How does a binder grip a surface where oily and charged groups lie side by side? That is the problem posed by this site on a TfoX N-terminal domain-containing protein from Bacillota, which mixes aromatic and sulfur-containing side chains with acids and bases. Our binder is a nanobody, numbered sequentially along its chain, as is the target, rather than by an antibody scheme.

The target sequence: MAYEELCIVQEWLDGLKDLDVSVKKMFGCYCLYCDGQAVGWIHDSVLSLREVGLDYLPDDIKRPAFEDKIQELVIPLDYVNAEWLPKAVQDTANIRRKS

The starting nanobody: EVQLVESGGGLVQPGGSLRLSCAASGFTPSMSYYIHWVRRAPGKGEELVARISPRTGITYYADSVKGRFTISADISKNTAYLQMNSLRVEDTAVYYCARLEIDISEDGDIVLSLHWGQGTLVTVSS

Every binding verdict here is computed from predicted structures, and nothing is measured. Each trial makes one or two swaps in the binder and is compared with the parent, the best design so far.

Should we worry that swapping arginine 55 to phenylalanine might wreck binding?

Prediction: Yes, binding is expected to worsen. In the parent, Arg55 in the binder's CDR2 loop rests against the target's Phe66. Pairing two aromatic rings sounds reasonable, but the variant cannot be placed reliably on the target, so we have no evidence that they meet.

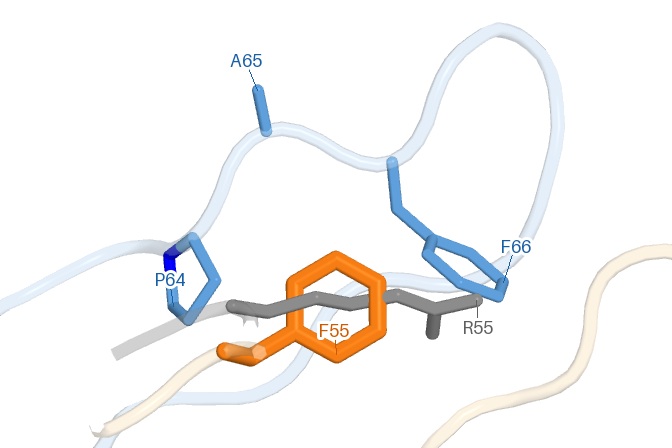
Arginine 55 to phenylalanine, with the old side chain in gray, the new one in orange, and target residues Pro64, Ala65 and Phe66 in blue. Throughout, dashed lines are the polar contacts of just the one model drawn; the text goes by what most predictions agree on, which may be fewer bonds.

Can anyone tell me whether arginine 51 to serine, together with leucine 100 to phenylalanine, loses or gains affinity?

Prediction: The modelled affinity falls. Arg51 in CDR2 forms salt bridges with the target's Glu5 and Asp44 and hydrogen-bonds to its His43. Leu100 in CDR3 only grazes the target's Phe27, Cys29 and His43. One side chain shrinks while the other grows, and without a dependable structure we cannot blame either alone.

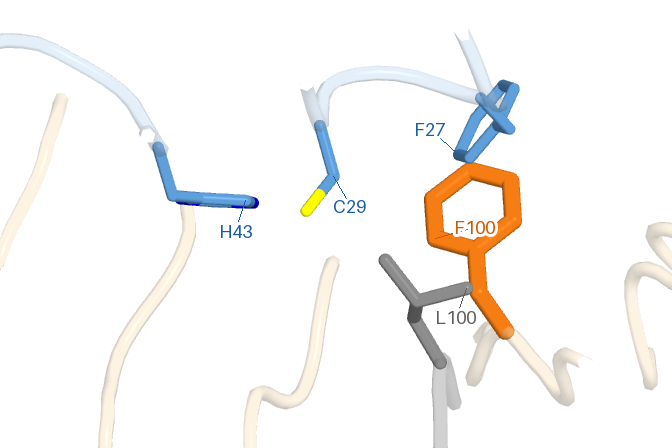
Leucine 100 to phenylalanine, overlaid on the parent's pose, with target residues Phe27, Cys29 and His43.

Is binding impaired by changing arginine 55 to leucine?

Prediction: Yes, it is computed to be impaired. Leucine offers the target's Phe66 a nonpolar partner without a ring, though where it ends up is uncertain. Greasiness alone seems a poor substitute for arginine's reach or charge.

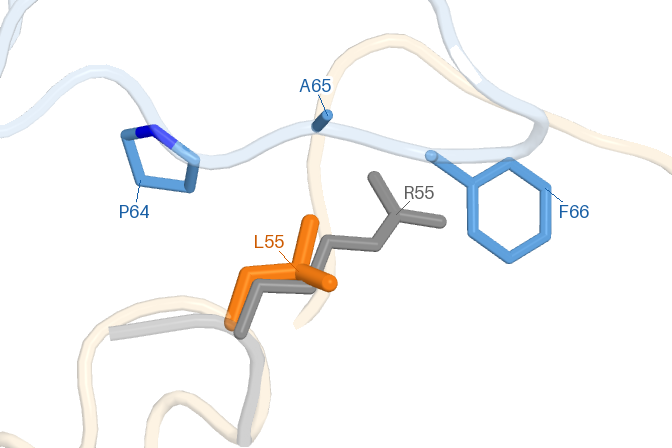
Arginine 55 to leucine, beside target residues Pro64, Ala65 and Phe66.

How is binding affected by leucine 114 to phenylalanine?

Prediction: Negatively, as modelled. Leu114 in CDR3 lies against the target's Phe27. Phenylalanine is also hydrophobic, but larger and flatter, so shape may matter here. No trustworthy arrangement emerges to confirm that.

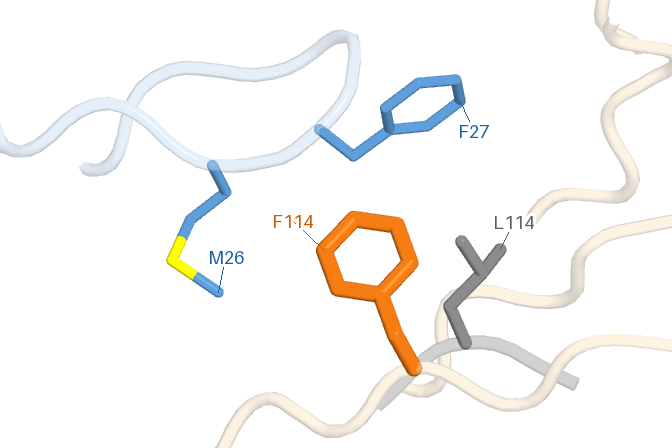
Leucine 114 to phenylalanine, with target residues Met26 and Phe27.

Is there reason to fear swapping isoleucine 102 to methionine?

Prediction: Yes, weaker binding is expected. Ile102 in CDR3 presses on the target's Trp41. The variant's contacts are unresolved, but a stiff, branched side chain may sit against that ring at less cost than a flexible one.

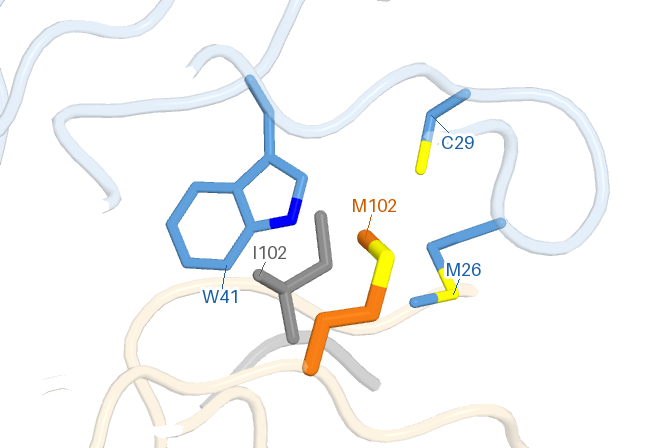
Isoleucine 102 to methionine, with target residues Met26, Cys29 and Trp41.

Would someone say whether serine 30 to phenylalanine gains or loses affinity against the parent?

Prediction: It loses predicted affinity. Ser30 in CDR1 just brushes the target's Phe66 and Gln71. A large ring could in principle close the gap, yet no convincing bound position is found. The parent's faint contacts do not explain the loss.

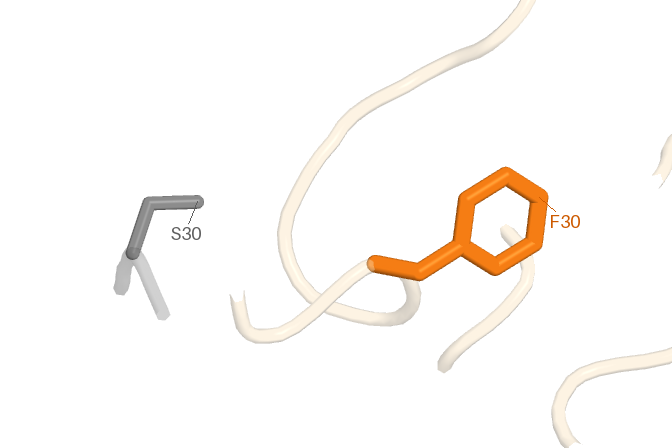
Serine 30 to phenylalanine, overlaid on the parent's pose, with no target residue near enough to draw.

Does methionine 31 to glycine impair binding?

Prediction: Yes, computed binding suffers. Met31 in CDR1 touches the target's Trp41 and Gln71. Glycine removes the side chain and frees the backbone. Either could hurt, although the variant's placement is too uncertain to tell.

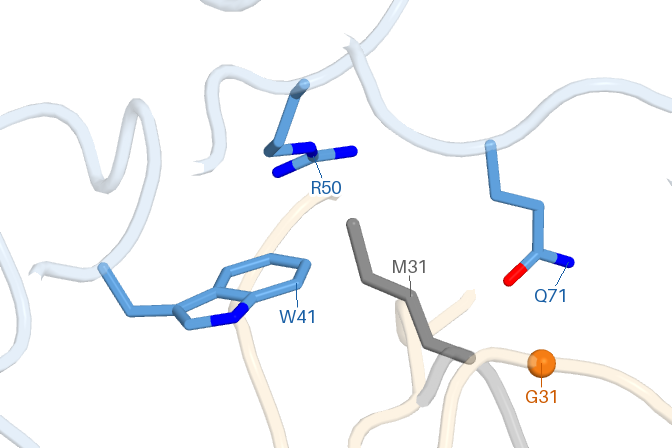
Methionine 31 to glycine, with target residues Trp41, Arg50 and Gln71.

What does aspartate 109 to asparagine do to binding?

Prediction: It is expected to weaken it. Asp109 in CDR3 lies against the target's Tyr33 and hydrogen-bonds to it. Asparagine is about the same size but neutral, and generally a weaker hydrogen-bond acceptor. That is a plausible cause, with no reliable geometry to check it against.

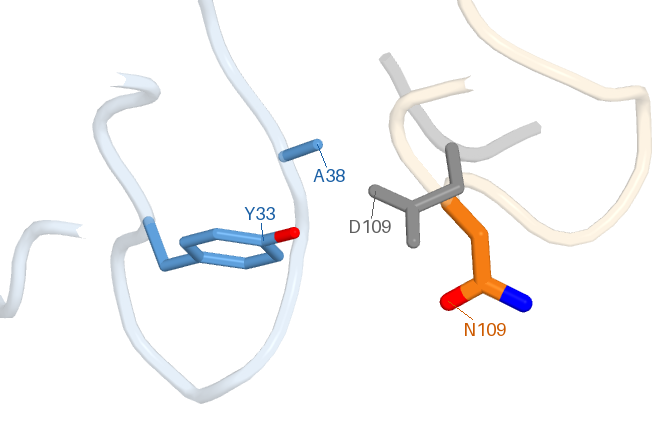
Aspartate 109 to asparagine, with target residues Tyr33 and Ala38.

Should arginine 55 to tyrosine make us nervous?

Prediction: Yes, binding is modelled as worse. Tyrosine could offer the target's Phe66 a ring while keeping a polar tip, but the complex is again poorly defined. Three uncharged replacements have now fallen short, suggesting that arginine's charge or long, flexible chain is useful here.

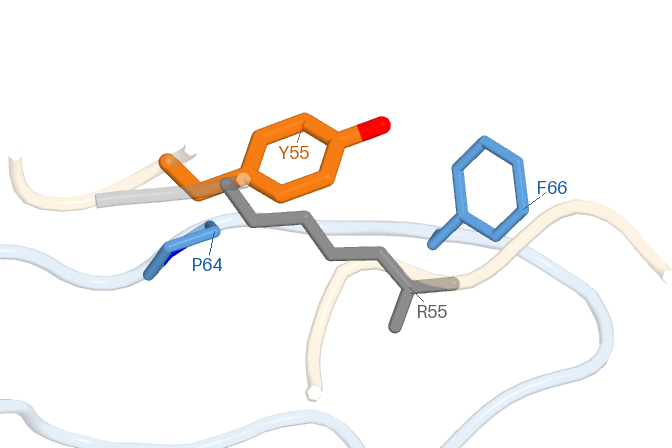
Arginine 55 to tyrosine, with target residues Pro64 and Phe66.

Who can tell me whether leucine 100 to histidine raises or lowers affinity?

Prediction: It lowers the computed affinity. The binder's Leu100 makes only glancing contact with the target's Phe27, Cys29 and His43, and histidine's contacts cannot be established. Both variants with a ring here fare worse, so an aliphatic side chain may fit better, though only this trial isolates the position.

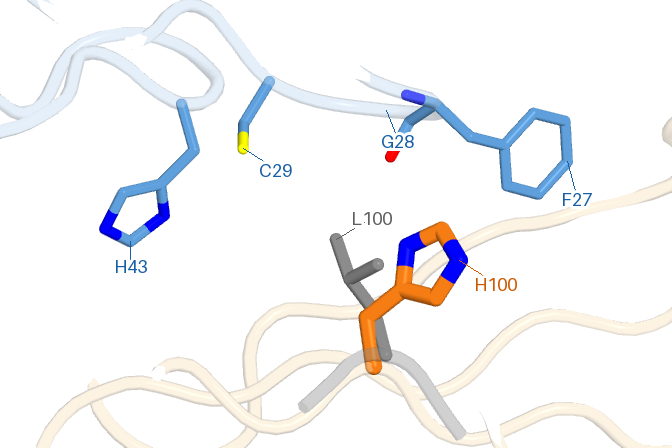
Leucine 100 to histidine, with target residues Phe27, Gly28, Cys29 and His43.

Is binding harmed by serine 32 to tyrosine combined with threonine 56 to methionine?

Prediction: Yes, it is expected to suffer. Ser32 in CDR1 touches the target's Trp41 and hydrogen-bonds to its Glu72, while Thr56 in CDR2 meets the target's Pro64 and Val74. Both replacements are bulkier and might crowd the interface, but we have no credible structure and cannot separate their effects.

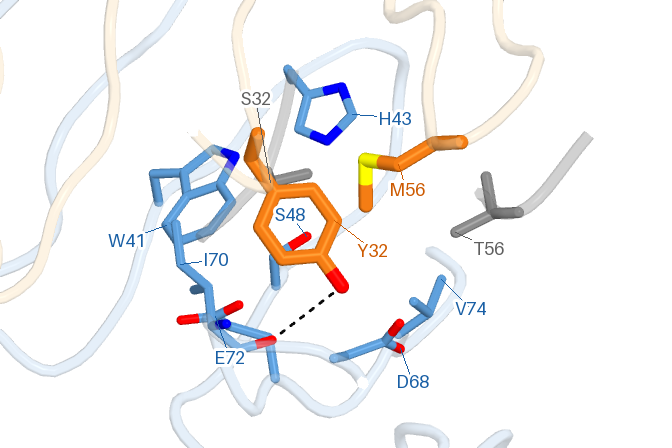
Serine 32 to tyrosine and threonine 56 to methionine, with target residues including Trp41, Glu72 and Val74.

How does binding respond to arginine 51 to lysine plus arginine 55 to glycine?

Prediction: Negatively, as computed. Lysine keeps a positive charge for the target's Glu5 and Asp44, while glycine removes the side chain that meets its Phe66. The new contacts are unknown. The other swaps at binder position 55 make glycine a suspect, without clearing lysine.

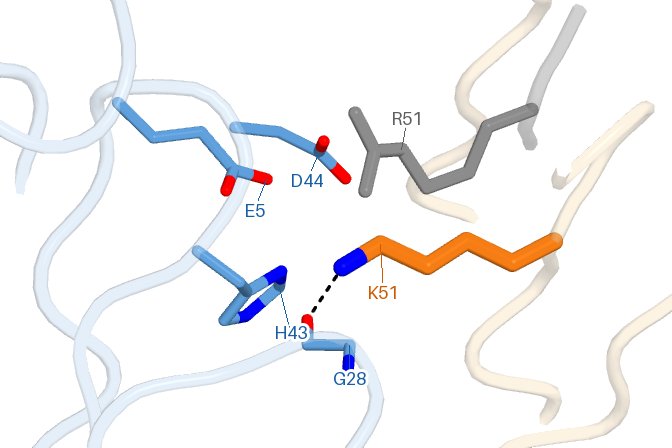
Arginine 51 to lysine, with target residues Glu5, Gly28, His43 and Asp44.

Should we worry that leucine 112 to alanine might ruin binding?

Prediction: No, it is expected to enhance it. Leu112 in CDR3 contacts the target's Met26, Cys29 and Cys31, whereas alanine keeps only Met26. Elsewhere, the binder's Ser32 gains the target's Ile70, and the binder's Met31 loses the target's Trp41. The binder's Arg55 leaves the target's Phe66 for a salt bridge with Asp68 and contact with Glu72.

Fewer local contacts do not explain a gain by themselves. Perhaps the smaller side chain lets the nanobody settle differently. This variant becomes the parent.

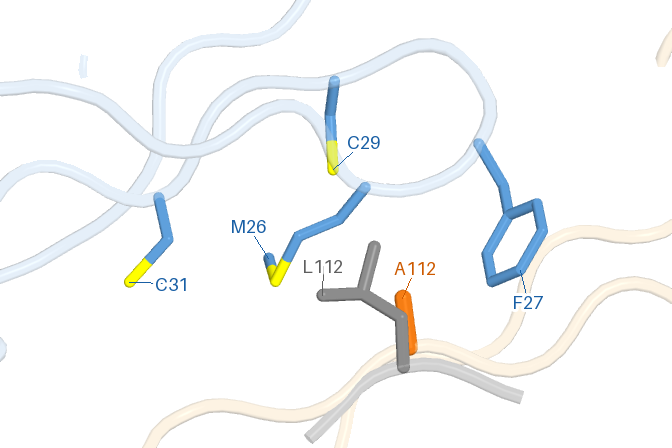
Leucine 112 to alanine, with target residues Met26, Phe27, Cys29 and Cys31.

Could you tell me whether aspartate 103 to tyrosine, with isoleucine 104 to tryptophan, loses or gains affinity?

Prediction: It gains modelled affinity. In CDR3, Asp103 has a salt bridge with the target's Lys69, while its replacement finds no lasting partner. The binder's Ile104 touches the target's Arg50 and Ile70. Tryptophan instead spreads across the target's Ala38, Val39, Gly40, Trp41, Arg50 and Arg96, and hydrogen-bonds to its Glu72. A broad ring with a hydrogen-bond donor plausibly suits a strand where alanine and glycine leave room.

The binder's Arg51 and Ile102 also gain packing against the target's Asp44 and Cys29, respectively. The recently acquired contacts with the target's Ile70 and Asp68 disappear, as does a backbone hydrogen bond from the binder's Gly108 to the target's Arg50. Tryptophan has the richer contacts, but neither swap is tested alone, so the credit is joint. Both join Ala112 in the new parent.

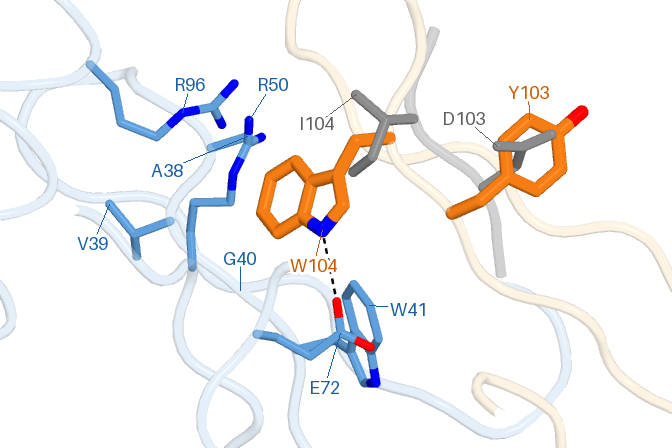
Isoleucine 104 to tryptophan and aspartate 103 to tyrosine, with target residues including Ala38, Gly40, Trp41, Arg50, Glu72 and Arg96.

Is binding impaired by glycine 108 to tyrosine?

Prediction: Yes, it is computed to weaken. Gly108 in CDR3 makes a backbone hydrogen bond to the target's Arg96. Tyrosine keeps it and adds packing against the target's Arg50 and Arg96. However, the binder's Trp104 and Asp109 lose their hydrogen bonds to the target's Glu72 and Tyr33, respectively. The added bulk may disturb the loop more than the packing repays, and the parent stays.

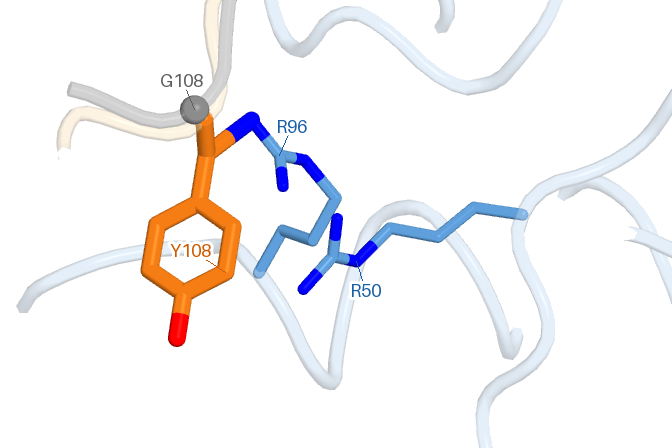
Glycine 108 to tyrosine, with target residues Arg50 and Arg96.

How is binding affected by arginine 51 to tyrosine?

Prediction: Positively, and the computed gain is large. The binder gives up its salt bridges from this position to the target's Glu5 and Asp44. Tyrosine still lies against the target's His43 and Asp44, hydrogen-bonds to Asp44, and reaches Leu6 in a target helix. The binder's framework Leu48 and CDR2 Tyr60 now meet that leucine too, and its His36 meets the target's Tyr3.

A likely reading is that the ring helps assemble a hydrophobic cluster while its hydroxyl satisfies the acid. Serine and lysine, each tried alongside another swap, offer no such ring. Tyr51 is kept.

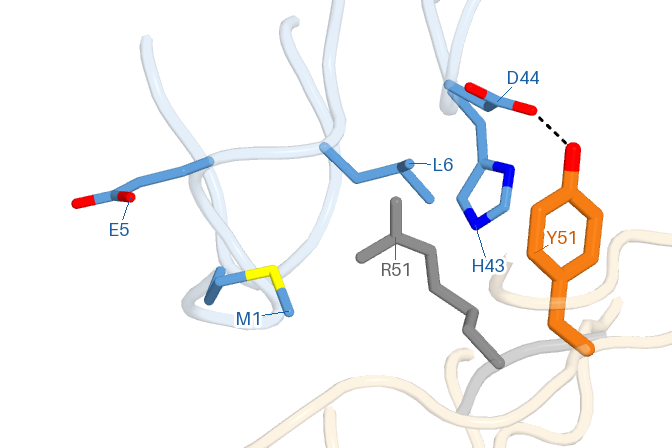
Arginine 51 to tyrosine, with target residues Met1, Glu5, Leu6, His43 and Asp44.

The best design overall is this last variant: EVQLVESGGGLVQPGGSLRLSCAASGFTPSMSYYIHWVRRAPGKGEELVAYISPRTGITYYADSVKGRFTISADISKNTAYLQMNSLRVEDTAVYYCARLEIYWSEDGDIVASLHWGQGTLVTVSS

It carries Tyr51, Tyr103, Trp104 and Ala112. Its predicted binding is far better than the starting nanobody's, although confidence in the modelled interface is moderate.

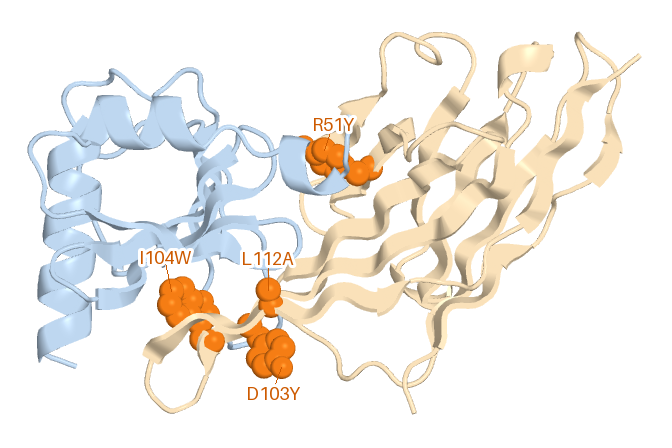
The whole final complex, with the target pale blue, the binder pale orange, and side chains that differ from the start as orange spheres.

So what does this target want from a binder? The predictions favor tyrosine at binder position 51, facing the target's Leu6, His43 and Asp44, with support from the binder's His36, Leu48 and Tyr60. In CDR3 they favor a small side chain at 112 and, as a pair with Tyr103, tryptophan at 104 across the target strand from Ala38 to Trp41.

They also favor keeping branched aliphatic side chains at binder positions 100, 102 and 114, methionine at 31, arginine at 55, glycine at 108 and aspartate at 109. The binder's Tyr34 and Ile110 both contact the target's Trp41, but no trial varies them. The predictions discourage adding rings indiscriminately, since those tried at 30, 55, 100, 108 and 114 all fare worse, and they caution against buying extra packing at the cost of neighboring hydrogen bonds.